The target is a putative toxin-antitoxin system toxin component of the PIN family, from Chloroflexota.

Target sequence: MPEPKPQGFLDSNVIFSGIYSSKGAPAVILERFIEGKLMVVVSQQVLDEVIRTIKEKLPEALPALRKLLVNAPPEIRKDPTPEEVKHWSGLLDIGDAAILAAAVAAQPDYFVTGDRHFIENPEIVKKAGLQIVTPAQFLEAWAREVGHDERK

Starting minibinder: MSKALWIIRAIHIYPAAQDRPEEELRRELFRLYLEYRAGSREPSEEERERYYREFAEFMRPMFEALRRRRQ

Structure prediction before any mutation:
């Protein structure tokens, strides 16, 4: 069977950055997702946080964002249970714990975040059992998979 | 160009729009809308007028918000 497209669970701030600015890896990720070239996974809590942040920082774009979500819906996975969140409570504050718990529960190919608390903490990386990457690293991984396919 | 791709490009233009004339923004965004609706095909005059009405309705809240922000 052919290898499926890379699936990234995106941190809410990655999604917000990609909506707010056309520059940088987050924007490229959203465009590739819209083009069907990579897969994006989120929890409902991540989507709610993105919408809340847009209401605060870019409210004029909210009608367009809602139409974008209708026209290019990400895959939505279950929010983590309180027990799953509590698993991380000693290592992360409640907000970060909820995001990471959702990512672990979703079992994506990558958890995509710009937050060094996730990326640079060996205990979190080991315990999560996920590939935790920056937006730029996610695009590099995607590019390697495209390059591999082209060599064949 | 897909509808979703046009929408995100419209959102991206908006934050950079603070000092640009509204008519310039409208022309740029409508040109992109035509790319979505007609691709490389030259739309008829009737089609172009219809596409502009669709575009204008979609953009109304964003342009209203832009005007309020500039006050």
């Amino acid at each position: 069977m052919p290898e499926p497209k890379p699936q990234g669970f995106l941190d809410s701030n990655v999604i917000f950055s990609g909506i707010y600015s056309s520059k940088g890896a987050p924007a490229v990720i959203l465009e590739r997702f819209i083009e069907g070239k990579l897969m994006v996974v989120v929890s409902q809590q991540v989507l709610d946080e993105v919408i809340r942040t847009i209401k605060e920082k870019l409210p004029e774009a909210l009608p367009a964002l809602r139409k974008l979500l209708v026209n290019a819906p990400p895959e939505i996975r279950k929010d983590p249970t309180p027990e799953e969140v509590k698993h991380w409570s000693g290592l992360l504050d409640i907000g970060d714990a909820a995001i990471l718990a959702a990512a672990v529960a979703a079992q994506p190919d990558y958890f995509v975040t710009g937050d060094r608390h996730f990326i640079e903490n060996p205990e979190i990386v080991k315990k999560a059992g996920l590939q935790i990457v920056t937006p730029a690293q996610f695009l590099e991984a995607w590019a390697r998979e495209v390059g591999h396919d082209e060599r064949k | 160009m897909s509808k979703a791709l046009w929408i995100i490009r419209a959102i991206h233009i908006y934050p950079a729009a603070q000092d640009r004339p509204e008519e310039e923004l409208r022309r740029e965004l409508f040109r992109l809308y035509l790319e979505y609706r007609a691709g490389s095909r030259e739309p008829s005059e009737e089609e172009r007028e219809r596409y502009y009405r669709e575009f204008a309705e979609f953009m109304r809240p964003m342009f209203e918000a832009l005007r309020r922000r500039r006050q």

All structures and binding outcomes here are computed predictions, and none has been measured in an experiment.

## Trial 1: R27E

The edit R27E reverses a charge in the binder's second helix, where Arg27 makes no lasting contact with the target. Predicted binding is essentially unchanged, and the starting design stays. Glu27 is also out of contact, which probably explains why its charge matters little.

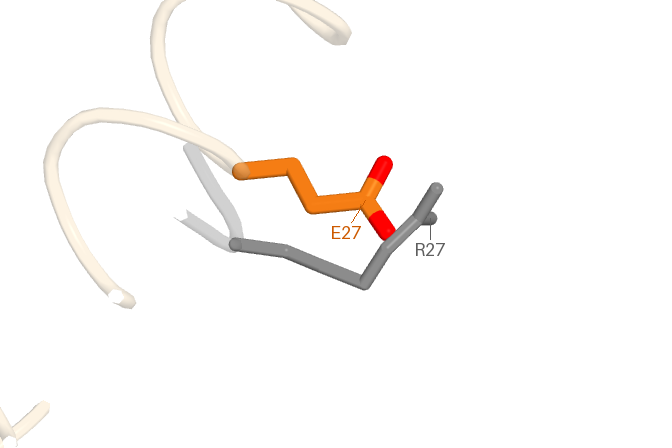
R27E has no target residue near enough to draw; close-ups show the old side chain in gray, the new one in orange and target residues in blue. Only one of the repeated predictions is pictured each time, with dashes for its possible hydrogen bonds; the text follows the consensus of the predictions, so the two can differ.

## Trial 2: I11F

Ile11, in the binder's first helix, rests against the target's Ala64. Changing it to phenylalanine is predicted to weaken binding greatly. The variant has no reliable bound pose, so its contacts are unknown, but a rigid ring may be too bulky for this spot.

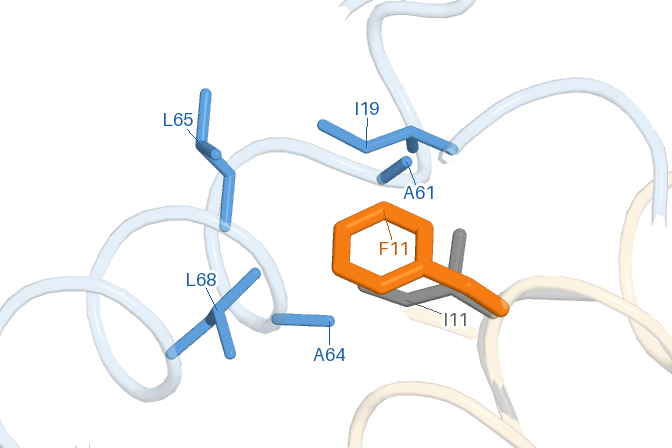
I11F with target residues Ile19, Ala61, Ala64, Leu65 and Leu68.

## Trial 3: M62F

Met62, in the binder's third helix, only grazes the target's Glu60 and Ala64. With phenylalanine here, the design is expected to be a much stronger binder, and M62F is carried forward. Phe62 lies against Glu60, and the binder's Tyr14 gains contact with the target's Ala61. The ring probably fills space that the flexible methionine left loosely occupied.

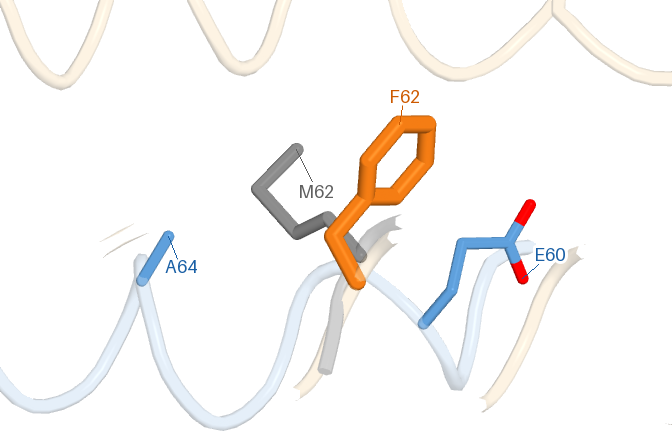
M62F with target residues Glu60 and Ala64.

## Trial 4: I7A

I7A shortens a first-helix side chain that touches the target's Ala64, Lys67 and Leu68. The edit is predicted to weaken binding sharply relative to the best design so far. No dependable pose emerges, but alanine's single methyl group is unlikely to cover the greasy patch that isoleucine spans.

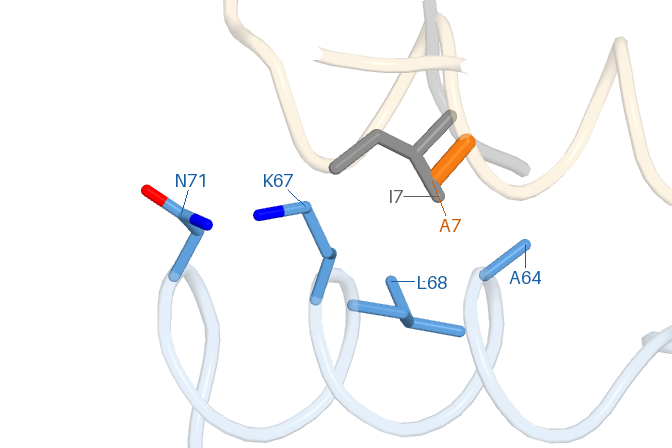
I7A with target residues Ala64, Lys67, Leu68 and Asn71.

## Trial 5: F58V

The binder's Phe58 reaches from the third helix to the target's Ala64 and Lys67. The valine variant is expected to be a weaker binder. Val58 loses Ala64 and only brushes Lys67, suggesting that a nonpolar side chain also needs enough reach here.

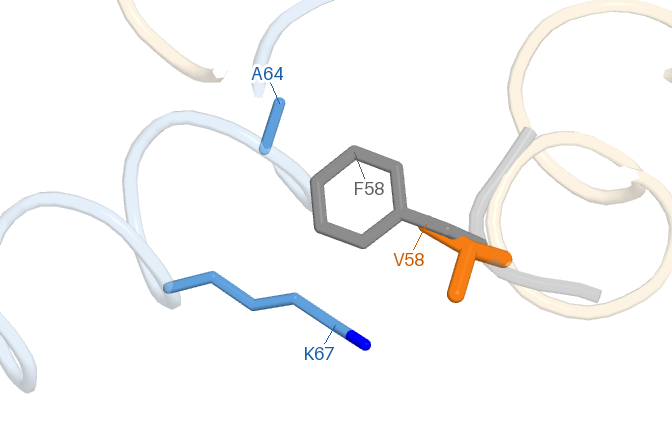
F58V with target residues Ala64 and Lys67.

## Trial 6: F62Y

F62Y adds a hydroxyl to the binder ring that lies against the target's Glu60. This is predicted to weaken binding substantially, so Phe62 stays. The variant cannot be placed on the target with confidence. The hydroxyl may crowd a snug site or be buried without a hydrogen-bond partner.

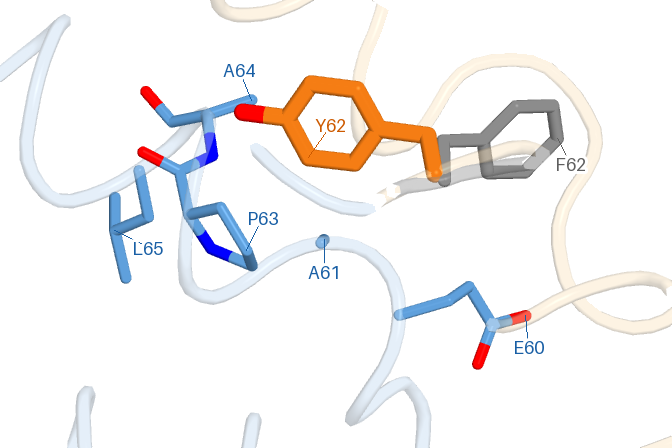
F62Y laid onto the earlier design's pose, with target residues Glu60, Ala61, Pro63, Ala64 and Leu65.

## Trial 7: P15K

Pro15, in the binder's first helix, touches the target's Tyr20 and Leu58. Replacing it with lysine is predicted to strengthen binding, and P15K joins M62F in the best design so far.

Lys15 touches only Tyr20, but its neighbors adjust. The binder's Ile11 reaches the target's Ile19, and His12 trades packing against Ile19 for a hydrogen bond to its backbone. The binder's Tyr14 gains a hydrogen bond to the target's Glu60 while leaving Leu58 and Ala61. Proline restricts the backbone and lacks an amide hydrogen, so removing it may let the helix settle better.

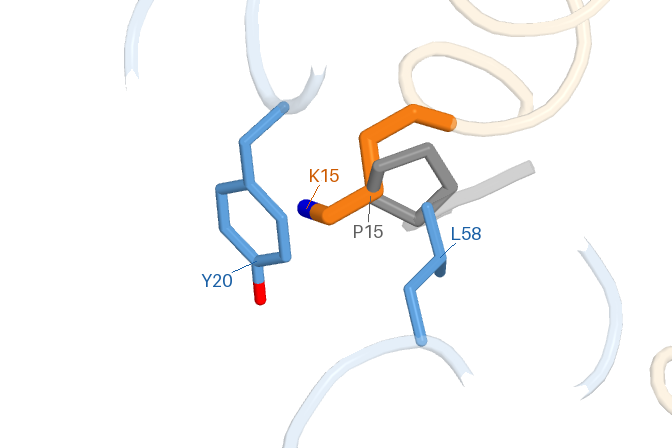
P15K with target residues Tyr20 and Leu58.

## Trial 8: R9H

The binder's Arg9, in the first helix, forms a salt bridge with the target's Glu31. Histidine leaves predicted binding about level, and Arg9 is kept. His9 hardly reaches Glu31, so the bridge seems to contribute little, perhaps because water competes for both charges.

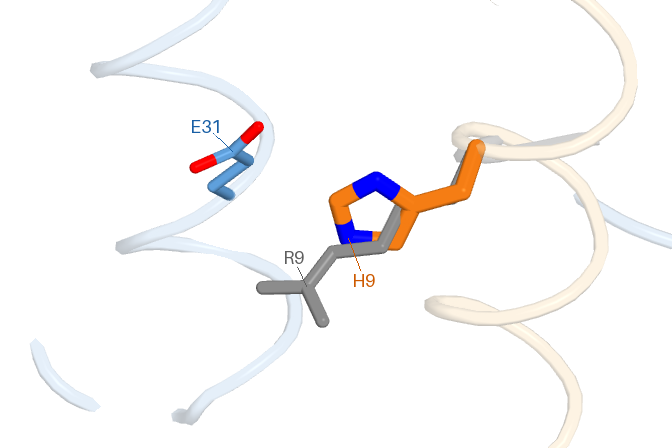
R9H with target residue Glu31.

## Trial 9: K15I

K15I puts a branched, nonpolar residue in place of the lysine touching the target's Tyr20. The variant is expected to bind about as well, and Lys15 stays. Ile15 contacts both Tyr20 and Leu58. The binder's Ile8 shifts from the target's Leu30 to Ile19, which Ile11 leaves. Lysine's charge appears unnecessary.

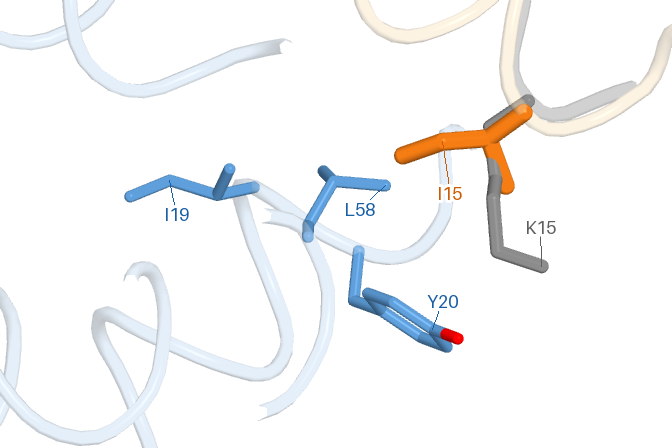
K15I with target residues Ile19, Tyr20 and Leu58.

## Trial 10: P61V

Pro61, in the binder's third helix, sits against the target's Glu60. Valine makes no real difference to predicted binding and is not adopted. Val61 keeps that contact, and the binder's Ile11 picks up the target's Ala61. Removing a proline evidently does not help everywhere.

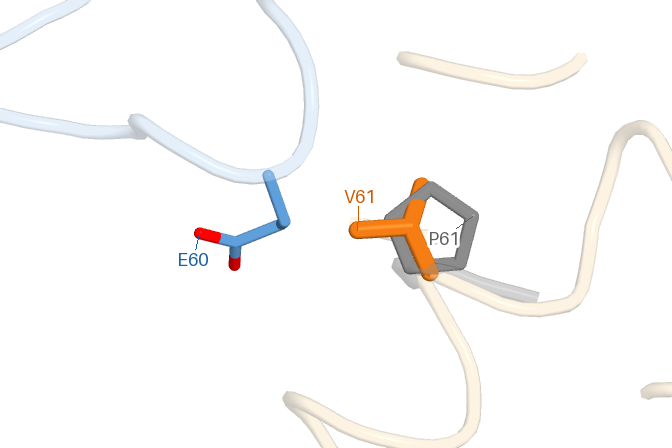
P61V with target residue Glu60.

## Trial 11: K15S

K15S swaps the long lysine beside the target's Tyr20 for a small polar residue. Predicted binding holds steady, so the best design so far stands. Ser15 touches Tyr20 and hydrogen-bonds to its backbone, while the binder's Tyr14 regains the target's Leu58. Side-chain length seems unimportant here.

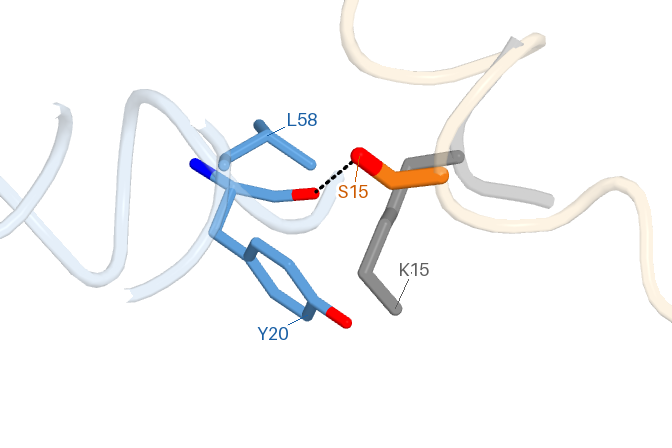
K15S with target residues Tyr20 and Leu58.

## Trial 12: L5M

Near the start of the binder's first helix, Leu5 contacts the target's Glu31 and Ile34. The methionine variant is expected to be a comparable binder, and Leu5 remains. Met5 extends to Glu35 as well, but the binder's His12 loses its hydrogen bond to the target's Ile19 backbone. These changes may offset each other, or both may be minor.

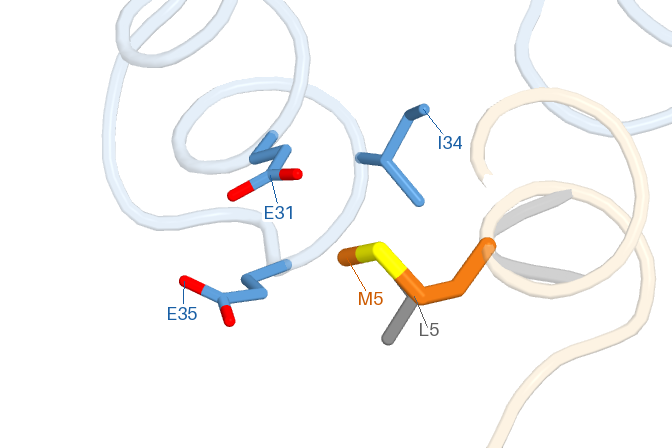
L5M with target residues Glu31, Ile34 and Glu35.

## Trial 13: K15R

K15R keeps the positive charge of the binder residue next to the target's Tyr20. It is predicted to leave binding much the same and is not kept. Arg15 touches Tyr20 and Leu58 and hydrogen-bonds to the Tyr20 backbone. As with serine, that bond brings no clear benefit, possibly because it only replaces one to water.

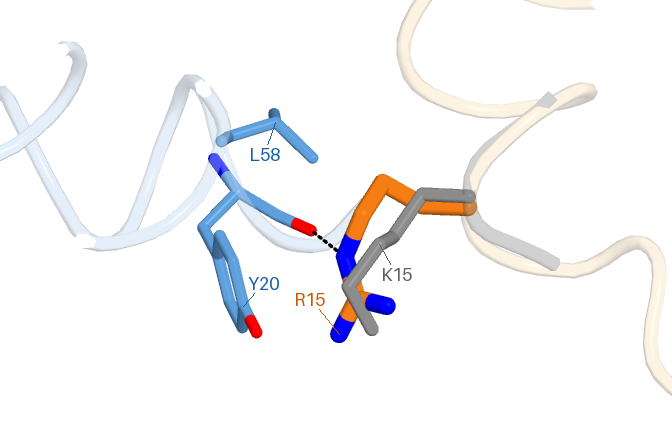
K15R with target residues Tyr20 and Leu58.

## Trial 14: Y14Q

The binder's Tyr14 both lies against the target's Glu60 and hydrogen-bonds to it. With glutamine instead, the design is expected to be a far weaker binder. Gln14 still touches Glu60 but makes no hydrogen bond.

New contacts form between the binder's Ile11, Lys15 and Pro61 and the target's Ala61, Leu58 and Pro63, respectively. However, the binder's Phe58 loses the target's Ala64, and Phe62 loses Ala61. Tyrosine may therefore both hold Glu60 and help seat the nearby rings.

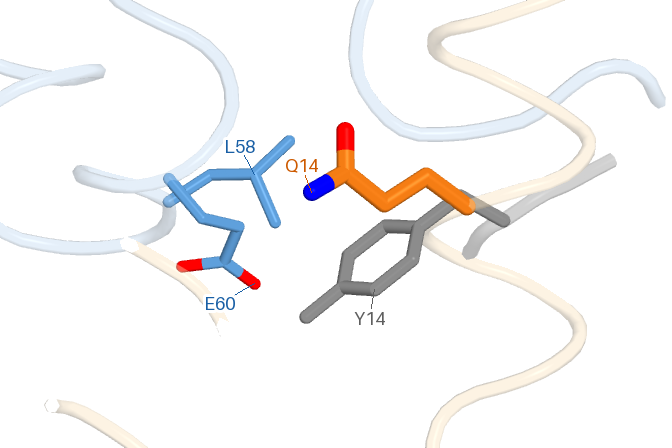
Y14Q with target residues Leu58 and Glu60.

## Trial 15: I8L

Ile8, in the binder's first helix, meets the target's Leu30 and Ile34. Leucine is predicted to bind similarly, and Ile8 is retained. Leu8 touches the same residues, suggesting that this hydrophobic patch accepts either branching pattern.

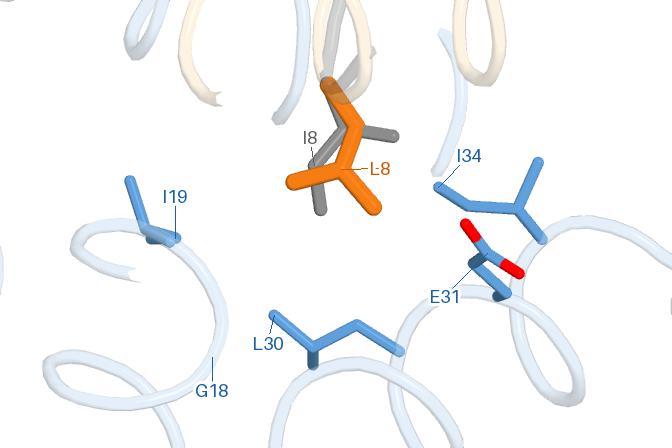
I8L with target residues Gly18, Ile19, Leu30, Glu31 and Ile34.

## Trial 16: A65R

A65R places a long, positive side chain in the binder's third helix, where Ala65 touches the target's Glu60. Predicted binding scarcely moves, so alanine stays. Arg65 contacts Glu60 without forming a salt bridge, and the binder's Lys15 gains the target's Leu58. The binder's Arg69 already pairs with Glu60, which may leave a second arginine little to add.

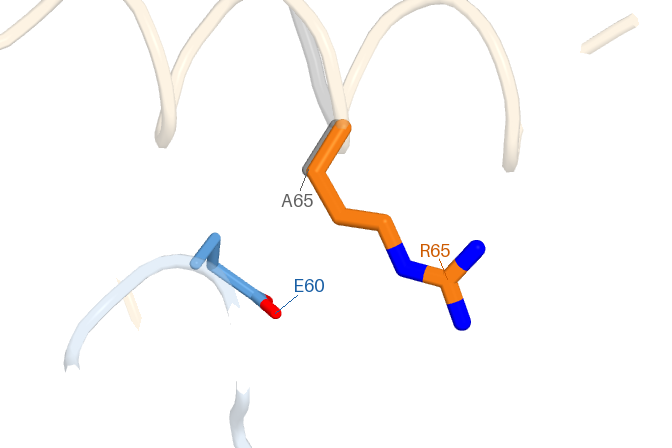
A65R with target residue Glu60.

## Trial 17: K15M

K15M replaces the lysine against the target's Tyr20 with a similarly flexible but uncharged residue. The variant is expected to bind on a par with the best design so far and is set aside. Met15 touches Tyr20 and Leu58. The binder's Ile8 moves from the target's Leu30 to Ile19, and His12 loses its bond to the Ile19 backbone, apparently at little net cost.

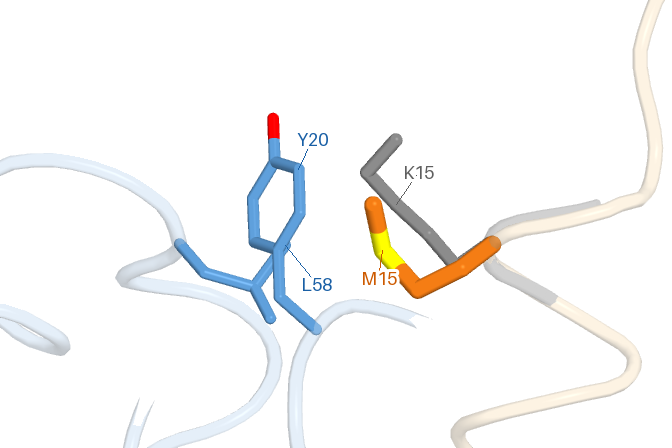
K15M with target residues Tyr20 and Leu58.

## Trial 18: K15L

K15L tries leucine where the binder's Lys15 meets the target's Tyr20. No appreciable change in binding is predicted, and lysine remains. Leu15 touches Tyr20 and Leu58, with Ile8 and Ile11 rearranging as they do in K15I. Since such varied residues perform alike, the gain from P15K most likely comes from losing proline.

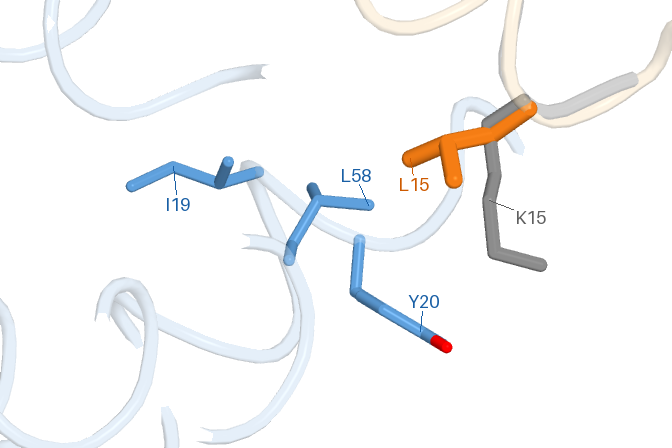
K15L with target residues Ile19, Tyr20 and Leu58.

## Trial 19: Y14E

Y14E puts an acid in place of the binder tyrosine that touches and hydrogen-bonds to the target's Glu60. It is predicted to weaken binding severely, and Tyr14 stays. Glu14 remains against Glu60, bringing two negative charges together. Repulsion probably contributes, but neutral glutamine also fares badly, so losing the ring and its hydroxyl may be the main cost.

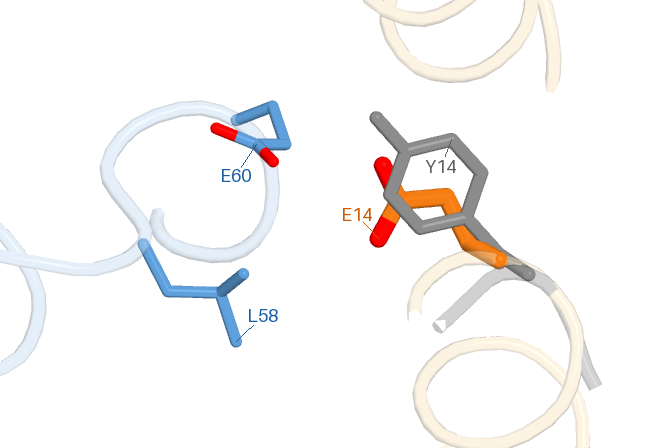
Y14E with target residues Leu58 and Glu60.

## What this target wants

The best design overall is P15K/M62F, which has a confidently modelled interface and is expected to be a much stronger binder than the starting design.

Final sequence: MSKALWIIRAIHIYKAAQDRPEEELRRELFRLYLEYRAGSREPSEEERERYYREFAEFMRPFFEALRRRRQ

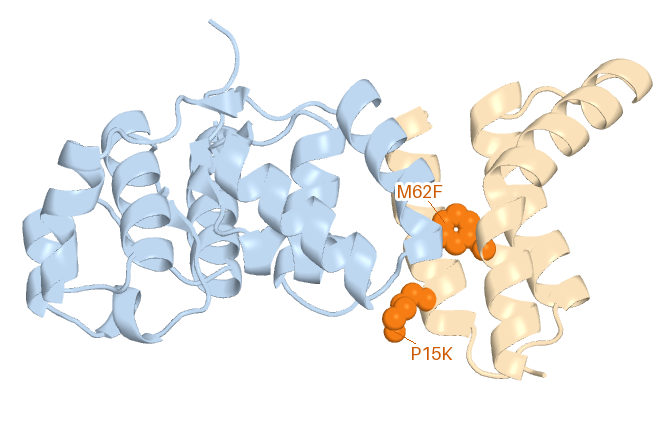
The final complex, with the target in pale blue, the binder in pale orange and the side chains that differ from the start as orange spheres.

The predictions favor closely fitted nonpolar side chains from the binder's first and third helices against the target's Glu60 to Leu68 stretch. On the binder, that means isoleucine at 7 and 11 and phenylalanine at 58 and 62, with Phe62 finally touching the target's Glu60, Ala61 and Ala64. They also favor tyrosine at 14, hydrogen-bonded to the target's Glu60. The binder's His12 bonds to the target's Gly18 and Ile19 backbone and Arg69 pairs with Glu60, though neither is tested by an edit.

Binder position 15 accepts every replacement tried for proline, whether charged, polar or nonpolar. Positions 5, 8, 9, 27, 61 and 65 each tolerate the one edit tried, with no predicted gain. The predictions argue against shrinking binder residues 7 or 58, putting phenylalanine at 11, adding a hydroxyl at 62, placing glutamine or glutamate at 14, and keeping proline at 15.